Q: The target is an aldehyde dehydrogenase family protein from Dankookia rubra: MTSTDTELLELCAAWRQAVDRFIPIADRLAGMLDRDWSAADRVLNKEVEGEVFGLERRIFDTEAATLAGLKAKAGVLDYMDTAMGVSPNSEYAASLVTDIVALGAAW

The starting nanobody, numbered sequentially like the target, is: EVQLVESGGGLVQAGGSLRLSCAASGSTVRVSNVGWYRQAPGKQRVVVASIMRGGYIWYSNSVKGRFTISRDNAKNTVYLQMNSLKPEDTAVYYCWLTSEDDDEYWGQGTQVTVSS

Structure prediction before any mutation:
């Protein structure tokens, strides 16, 4: 267990960049019936989704060890809501709560 | 076998609200593209709201601010909360799901009728 959150912060920054690439692609495709997507669009969408999902998993599987790490994970949940309209995933919210409880016990 | 079972449609006066539900079995909502489309008489089907498996939520301009799509992964269910309903929202509303393998599935549809 690290005493810093350098890797977590890098994951959150990478996630933000991946989401910002994903949003315009998703906005174009989400308004079309899936049967109307081209094969190239299906491949593109899977690649970009895979990057976003992979980073989310790594972020919320990583314990936050500092206030900065907690704020970064909370910022990810906030951006999901404000930029993508996604209600907080209960699993991801529980990860943040677990970190808060663990960090609070060390105080 | 994938089944989508819709409920919650009906007749409502303009300005009213309805909540549509779509219970899925045989496929997992969390890893699927899911959403709602509608078809009014004599019109083409149009996507109303969707959740991409990557997390992005999309709304057509005609329903932004009035409709809210959500999902409950534990119940494997997709919802559409429809507020401030207008006669122009009258249509058959269909739940749809596209699996990780790009197989598409549709519900039976539920009629929403908004009277003036």
């Amino acid at each position: 267990m690290t005493s810093t959150d350098t890797e977590l912060l890098e994951l959150c920054a990478a996630w933000r960049q991946a989401v910002d690439r994903f949003i315009p692609i998703a906005d174009r495709l989400a308004g079309m019936l899936d049967r109307d997507w081209s094969a190239a669009d299906r491949v593109l969408n899977k690649e970009v989704e895979g990057e976003v999902f992979g980073l989310e998993r790594r972020i919320f599987d990583t314990e936050a060890a500092t206030l900065a790490g907690l704020k970064a994970k909370a910022g990810v949940l906030d951006y999901m809501d404000t930029a993508m309209g996604v209600s907080p995933n209960s699993e991801y919210a529980a990860s943040l709560v677990t970190d808060i409880v663990a960090l609070g016990a060390a105080w | 076998e994938v089944q989508l079972v819709e409920s919650g449609g009906g007749l409502v006066q303009a300005g009213g609200s309805l909540r549509l539900s779509c219970a899925a079995s045989g496929s997992t909502v969390r890893v699927s593209n899911v959403g709602w489309y509608r078809q009014a008489p004599g019109k083409q089907r149009v996507v109303v709201a969707s959740i991409m498996r990557g997390g992005y939520i999309w709304y057509s301009n005609s329903v932004k601010g009035r409709f809210t799509i959500s999902r409950d992964n534990a119940k494997n269910t997709v919802y559409l909360q429809m507020n401030s309903l207008k006669p122009e929202d009258t249509a058959v509303y269909y739940c749809w799901l596209t699996s990780e393998d790009d197989d598409e599935y549709w519900g039976q549809g539920t009629q929403v009728t908004v009277s003036s």

A: All structures and binding effects here are computed, not measured.

Q: What does N33R do in the binder's CDR1, where Asn33 hydrogen-bonds to the target's Asp34?

A: Predicted affinity rises, and this mutant becomes the current lead. Arg33 forms a salt bridge with Asp34, rests against target Ala30 and hydrogen-bonds to the backbone of Ala30 and Met32. Its long, positive side chain probably helps by reaching both the acid and the backbone carbonyls.

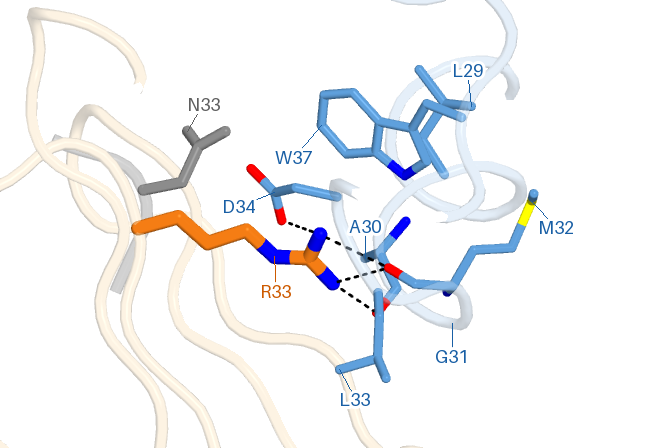
N33R, with the old side chain gray, the new one orange, and target residues including Ala30, Met32 and Asp34 blue. In every panel, a dashed line is a polar contact in that particular model; the text follows the consensus of the predictions, so the two can differ.

Q: What about R33V, exchanging that arginine for valine?

A: Predicted affinity falls sharply, and no reliable bound arrangement emerges. A short hydrocarbon side chain can supply neither the salt bridge nor the hydrogen bonds, which likely contributes.

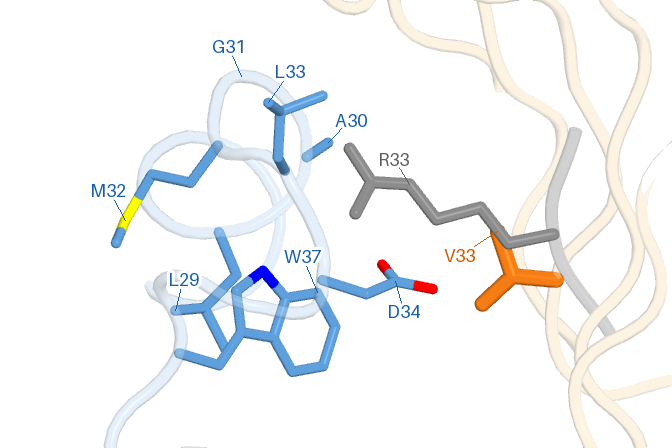
R33V beside target Ala30, Met32 and Asp34.

Q: In CDR2, Tyr56 lies against target Phe22, Ile23, Ala26 and Met84 and hydrogen-bonds to Asp27. How does Y56V fare?

A: It is strongly disfavored by the calculation, which cannot place the binder with confidence. Valine is probably too short to cover this hydrophobic patch, and it has no hydroxyl for Asp27.

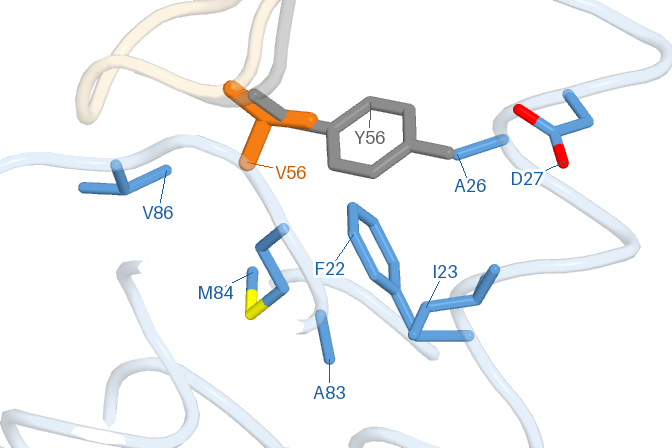
Y56V laid onto the earlier design's pose, near target Phe22, Asp27 and Met84.

Q: Its neighbor Gly55 only grazes target Gly85 and Val86. What happens with G55Y?

A: The change is predicted to destabilize the complex. Tyr55 reaches target Val52, Glu56, Met84 and Val86, but binder Ser50 loses its hydrogen bond to target Ala30, and binder Trp58 its contact with Asp27. Making room for the ring may shift the rest of CDR2.

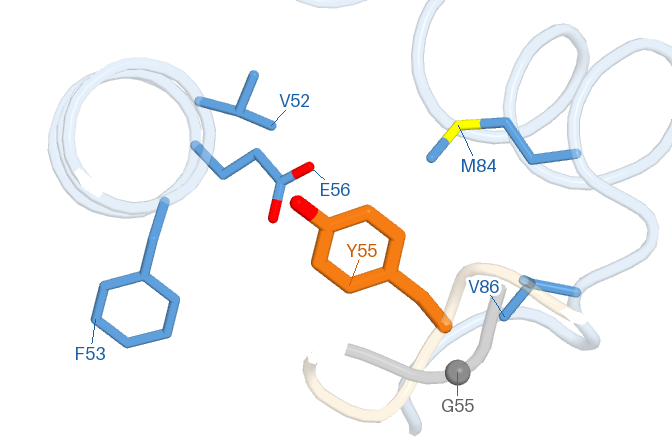
G55Y among target Val52, Glu56, Met84 and Val86.

Q: And R33G, removing the side chain that meets target Ala30, Met32 and Asp34?

A: Predicted affinity falls, though less than with valine. Gly33 makes no lasting target contact, which supports the idea that arginine's polar bonds matter.

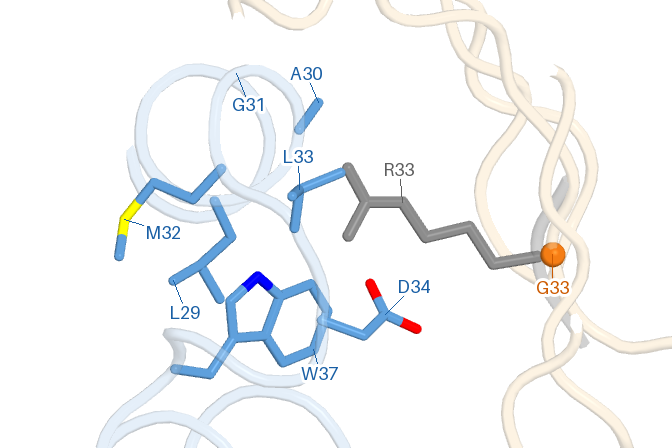
R33G with target Ala30, Met32 and Asp34.

Q: G55E puts an acid where the binder brushes target Gly85 and Val86. What follows?

A: A large drop in predicted affinity. Glu55 only skims target Ser87. Binder Tyr56 leaves target Ala26 and picks up Phe53, Glu56 and Val86, while binder Ser50 loses its hydrogen bond. The loop seems to settle into a different, poorer position.

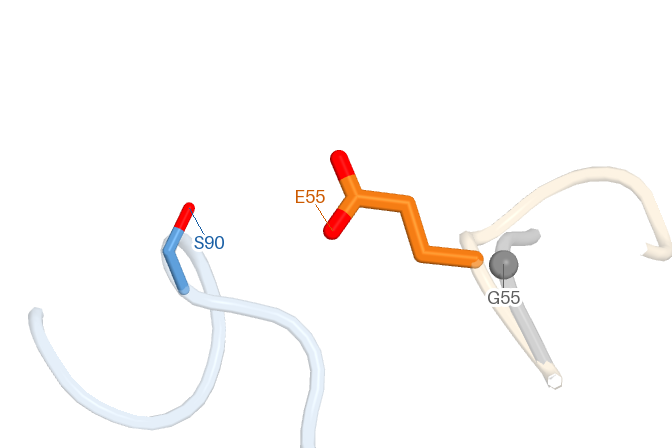
G55E near target Ser90, with the old binder laid onto the new pose.

Q: In CDR2, Ser50 hydrogen-bonds to the backbone of target Ala30, and Gly54 lightly touches target Phe53 and Val86. What does S50D/G54Q do?

A: The pair is disfavored by the calculation. Gln54 contacts target Phe22, Glu49 and Phe53 and hydrogen-bonds to Glu49, but Asp50 hardly meets Ala30, and binder Arg45 loses target Leu33 and Asp36. Charged aspartate cannot donate serine's hydrogen bond, a plausible cost, though neither change is tested alone.

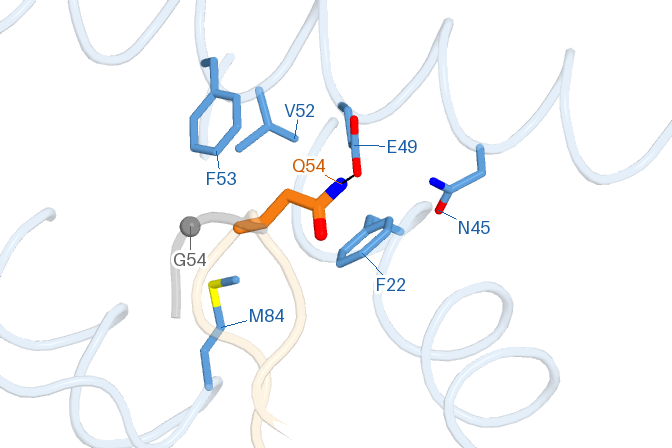
G54Q facing target Phe22, Glu49 and Phe53.

Q: Trp96 in CDR3 leans on target Leu33. How about W96I?

A: Predicted affinity falls. Ile96 has no consistent target contact, and binder Arg45 loses its salt bridge to target Asp36. The smaller side chain apparently cannot span the gap to Leu33.

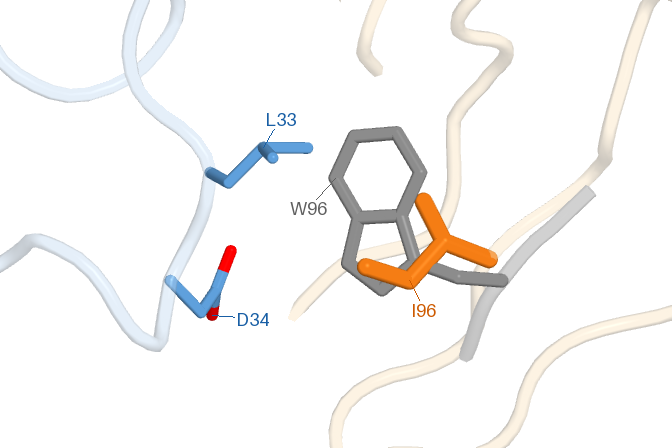
W96I near target Leu33 and Asp34.

Q: What if Y56L replaces the tyrosine spanning the target's hydrophobic patch and Asp27?

A: This is predicted to destabilize the complex, less severely than valine. Leu56 keeps target Phe22 and Met84 but gives up Ile23, Ala26 and the hydrogen bond to Asp27. Hydrophobic character alone seems insufficient without tyrosine's reach.

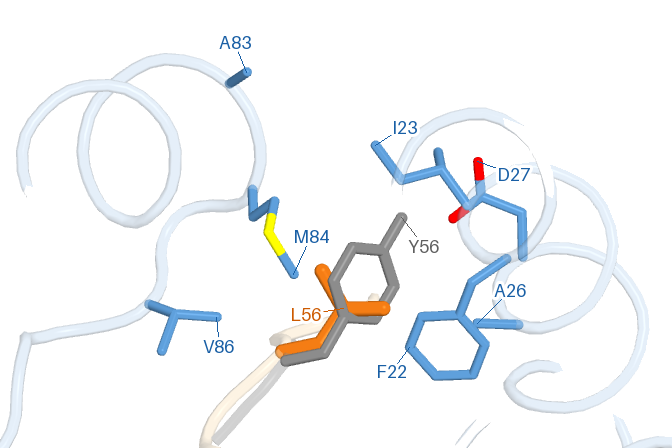
Y56L against target Phe22, Ile23, Asp27 and Met84.

Q: G54A/E104W alters Gly54, just touching target Phe53 and Val86, and CDR3's Glu104, which contacts target Arg35 and hydrogen-bonds to its backbone. What is the result?

A: The pair is favored by the calculation and joins N33R in the current lead. Ala54 nestles against target Phe22 and Glu49, with a backbone hydrogen bond to Glu49, and binder Arg53 gains one too. Trp104 covers target Asp34, Arg35 and Arg42. A better-seated CDR2 or the broad indole surface could each help, but their contributions cannot be separated.

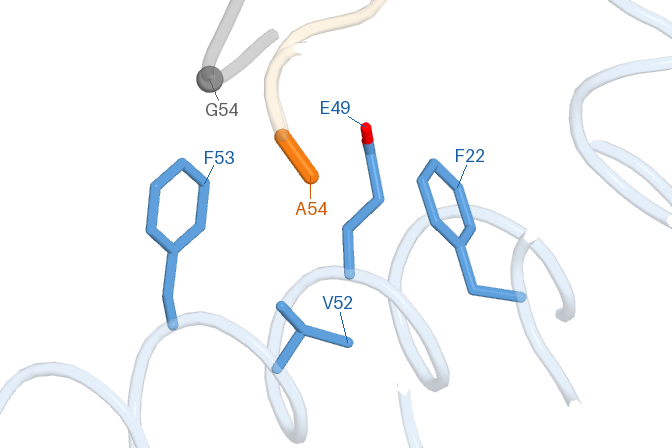
G54A beside target Phe22, Glu49 and Phe53.

Q: Binder Arg33 now meets target Ala30, Met32, Asp34 and Trp37, while Tyr56 still holds its patch and target Asp27. How does R33I/Y56F compare?

A: Predicted affinity falls steeply. Ile33 touches Asp34 and Trp37, and Phe56 retains the hydrophobic contacts, but the salt bridge and hydrogen bonds at these positions vanish. Packing seems a poor substitute for them, although each change's share is unknown.

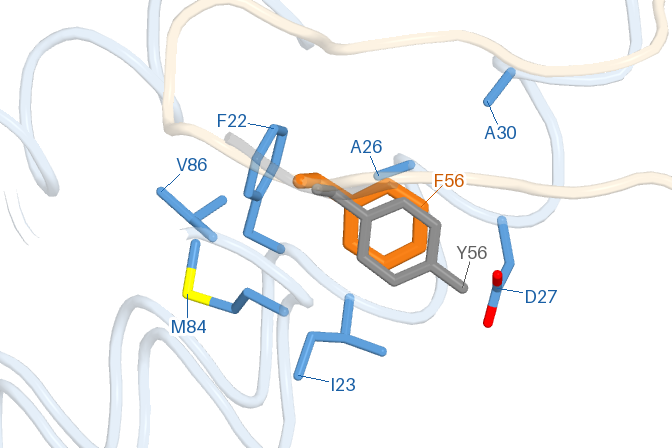
Y56F with target Phe22, Ala26, Asp27 and Met84.

Q: In CDR2, Arg53 contacts target Phe53 and bonds through its backbone to Glu49, while Gly55 skims target Met84 and Val86. What about R53L/G55S?

A: This mutant is predicted to destabilize the complex greatly. Leu53 contacts target Phe22, Glu49, Val52 and Phe53, and Ser55 meets Val86. However, binder residues 53 and 54 lose their backbone bonds to Glu49, and Ala54 loses its packing. Either change might unseat the turn.

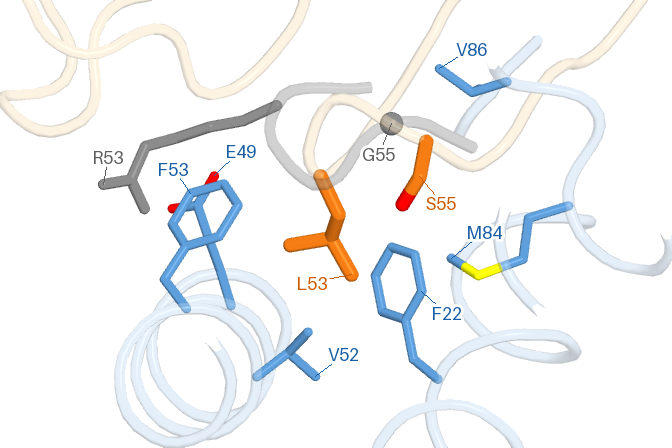
R53L/G55S among target Phe22, Glu49, Phe53 and Val86.

Q: Binder Ala54 sits against target Phe22 and Glu49. What does A54N do?

A: Predicted affinity falls. Asn54 touches target Phe22 and Phe53, but the backbone bonds to Glu49 disappear, as does that between binder Ile57 and target Met84. The larger, polar side chain probably fits this spot poorly.

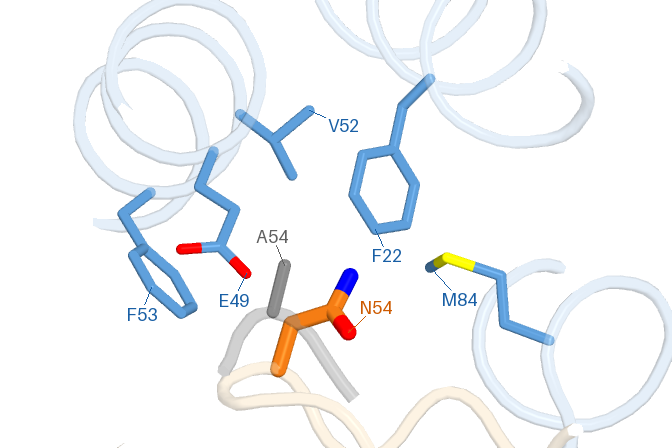
A54N near target Phe22, Glu49 and Phe53.

Q: And G55V, at the glycine bordering target Met84 and Val86?

A: The calculation strongly disfavors it. Val55 contacts target Phe53, while the backbone bonds to Glu49 go and binder Ala54 leaves Phe22. Since every replacement tried here accompanies a loss, the turn may need a backbone shape that glycine adopts most easily.

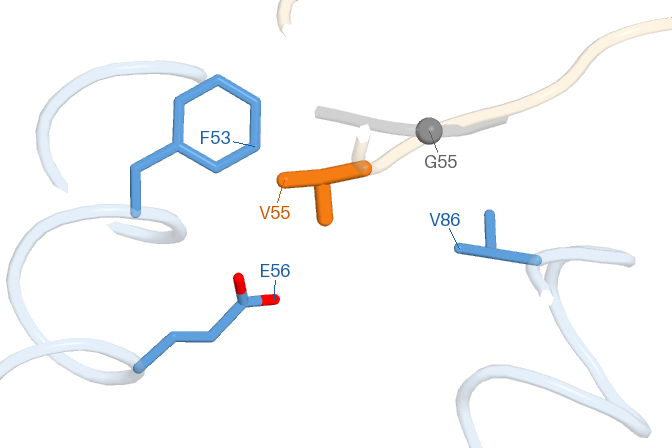
G55V with target Phe53, Glu56 and Val86.

Q: CDR2's Trp58 lies across target Asp27, Ala30 and Gly31. How does W58N fare?

A: Predicted affinity falls a long way, leaving no dependable model of the complex. Small alanine and glycine residues likely offer a flat surface that an indole can cover and asparagine cannot.

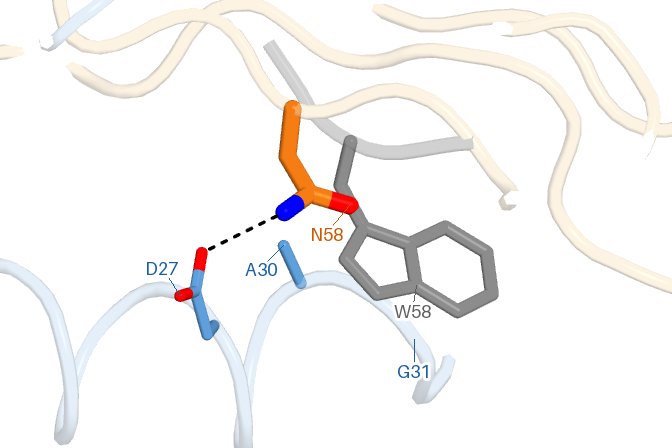
W58N beside target Asp27, Ala30 and Gly31.

Q: What happens with R53G, where the binder's side chain touches target Phe53 and its backbone bonds to Glu49?

A: It is predicted to stabilize the complex and enters the current lead. Gly53 keeps the backbone bond but drops Phe53, and binder Trp104 loses target Asp34 and Arg42. These contacts do not explain the gain; glycine may simply relax the turn.

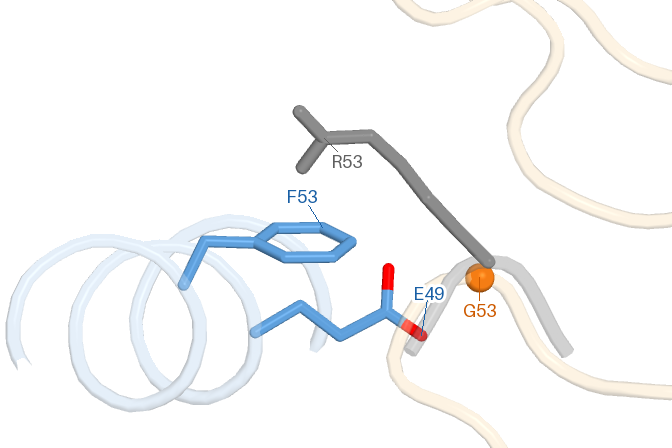
R53G near target Glu49 and Phe53.

Q: Y56K/E100R changes the tyrosine on the hydrophobic patch and target Asp27, plus CDR3's Glu100, which grazes target Lys46. What is the effect?

A: The pair is heavily disfavored by the calculation. Lys56 retains the patch and forms a salt bridge with Asp27, while Arg100 touches target Phe53 and makes a backbone hydrogen bond to Lys46. The contacts alone do not account for the loss. Partly burying a charge in place of an aromatic ring may be costly, but Arg100 could also contribute.

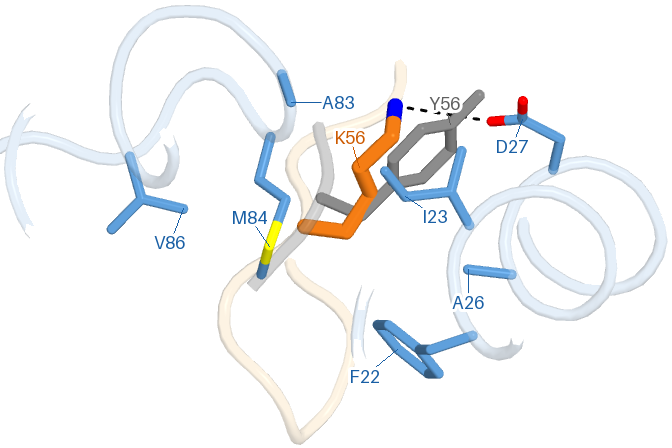
Y56K among target Phe22, Ile23, Asp27 and Met84.

Q: Which design comes out best overall?

A: N33R/R53G/G54A/E104W, with predicted affinity far above the start and a moderately confident modelled interface: EVQLVESGGGLVQAGGSLRLSCAASGSTVRVSRVGWYRQAPGKQRVVVASIMGAGYIWYSNSVKGRFTISRDNAKNTVYLQMNSLKPEDTAVYYCWLTSEDDDWYWGQGTQVTVSS

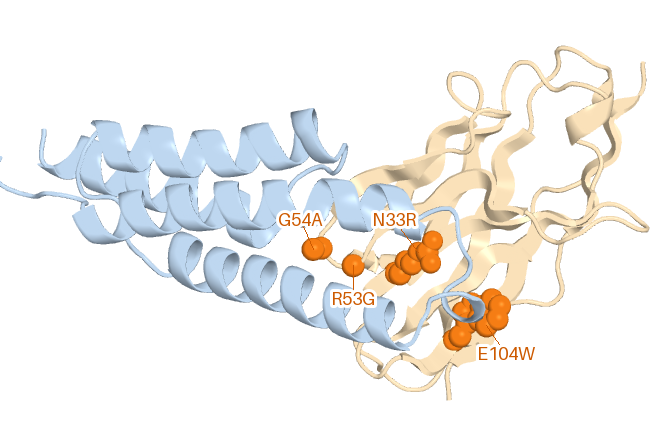
The final complex, with the target pale blue, the binder pale orange and the side chains changed from the start as orange spheres.

Q: What does this target want from a binder?

A: The predictions favor arginine at binder position 33, pairing with target Asp34 and the nearby backbone. They favor large aromatics on the binder: Tyr56 bridging the hydrophobic patch and target Asp27, Trp58 over target Ala30 and Gly31, and Trp96 against target Leu33. They also favor a compact Gly53, Ala54, Gly55 turn whose backbone reaches target Glu49. Binder Ser50, Trp104 and the advantage of Ala54 over glycine have support only from paired changes.

They disfavor shortening the anchoring side chains, stripping their polar groups, enlarging Ala54 or replacing Gly55. New contacts that displace CDR2's existing hydrogen bonds tend to come with lower predicted affinity.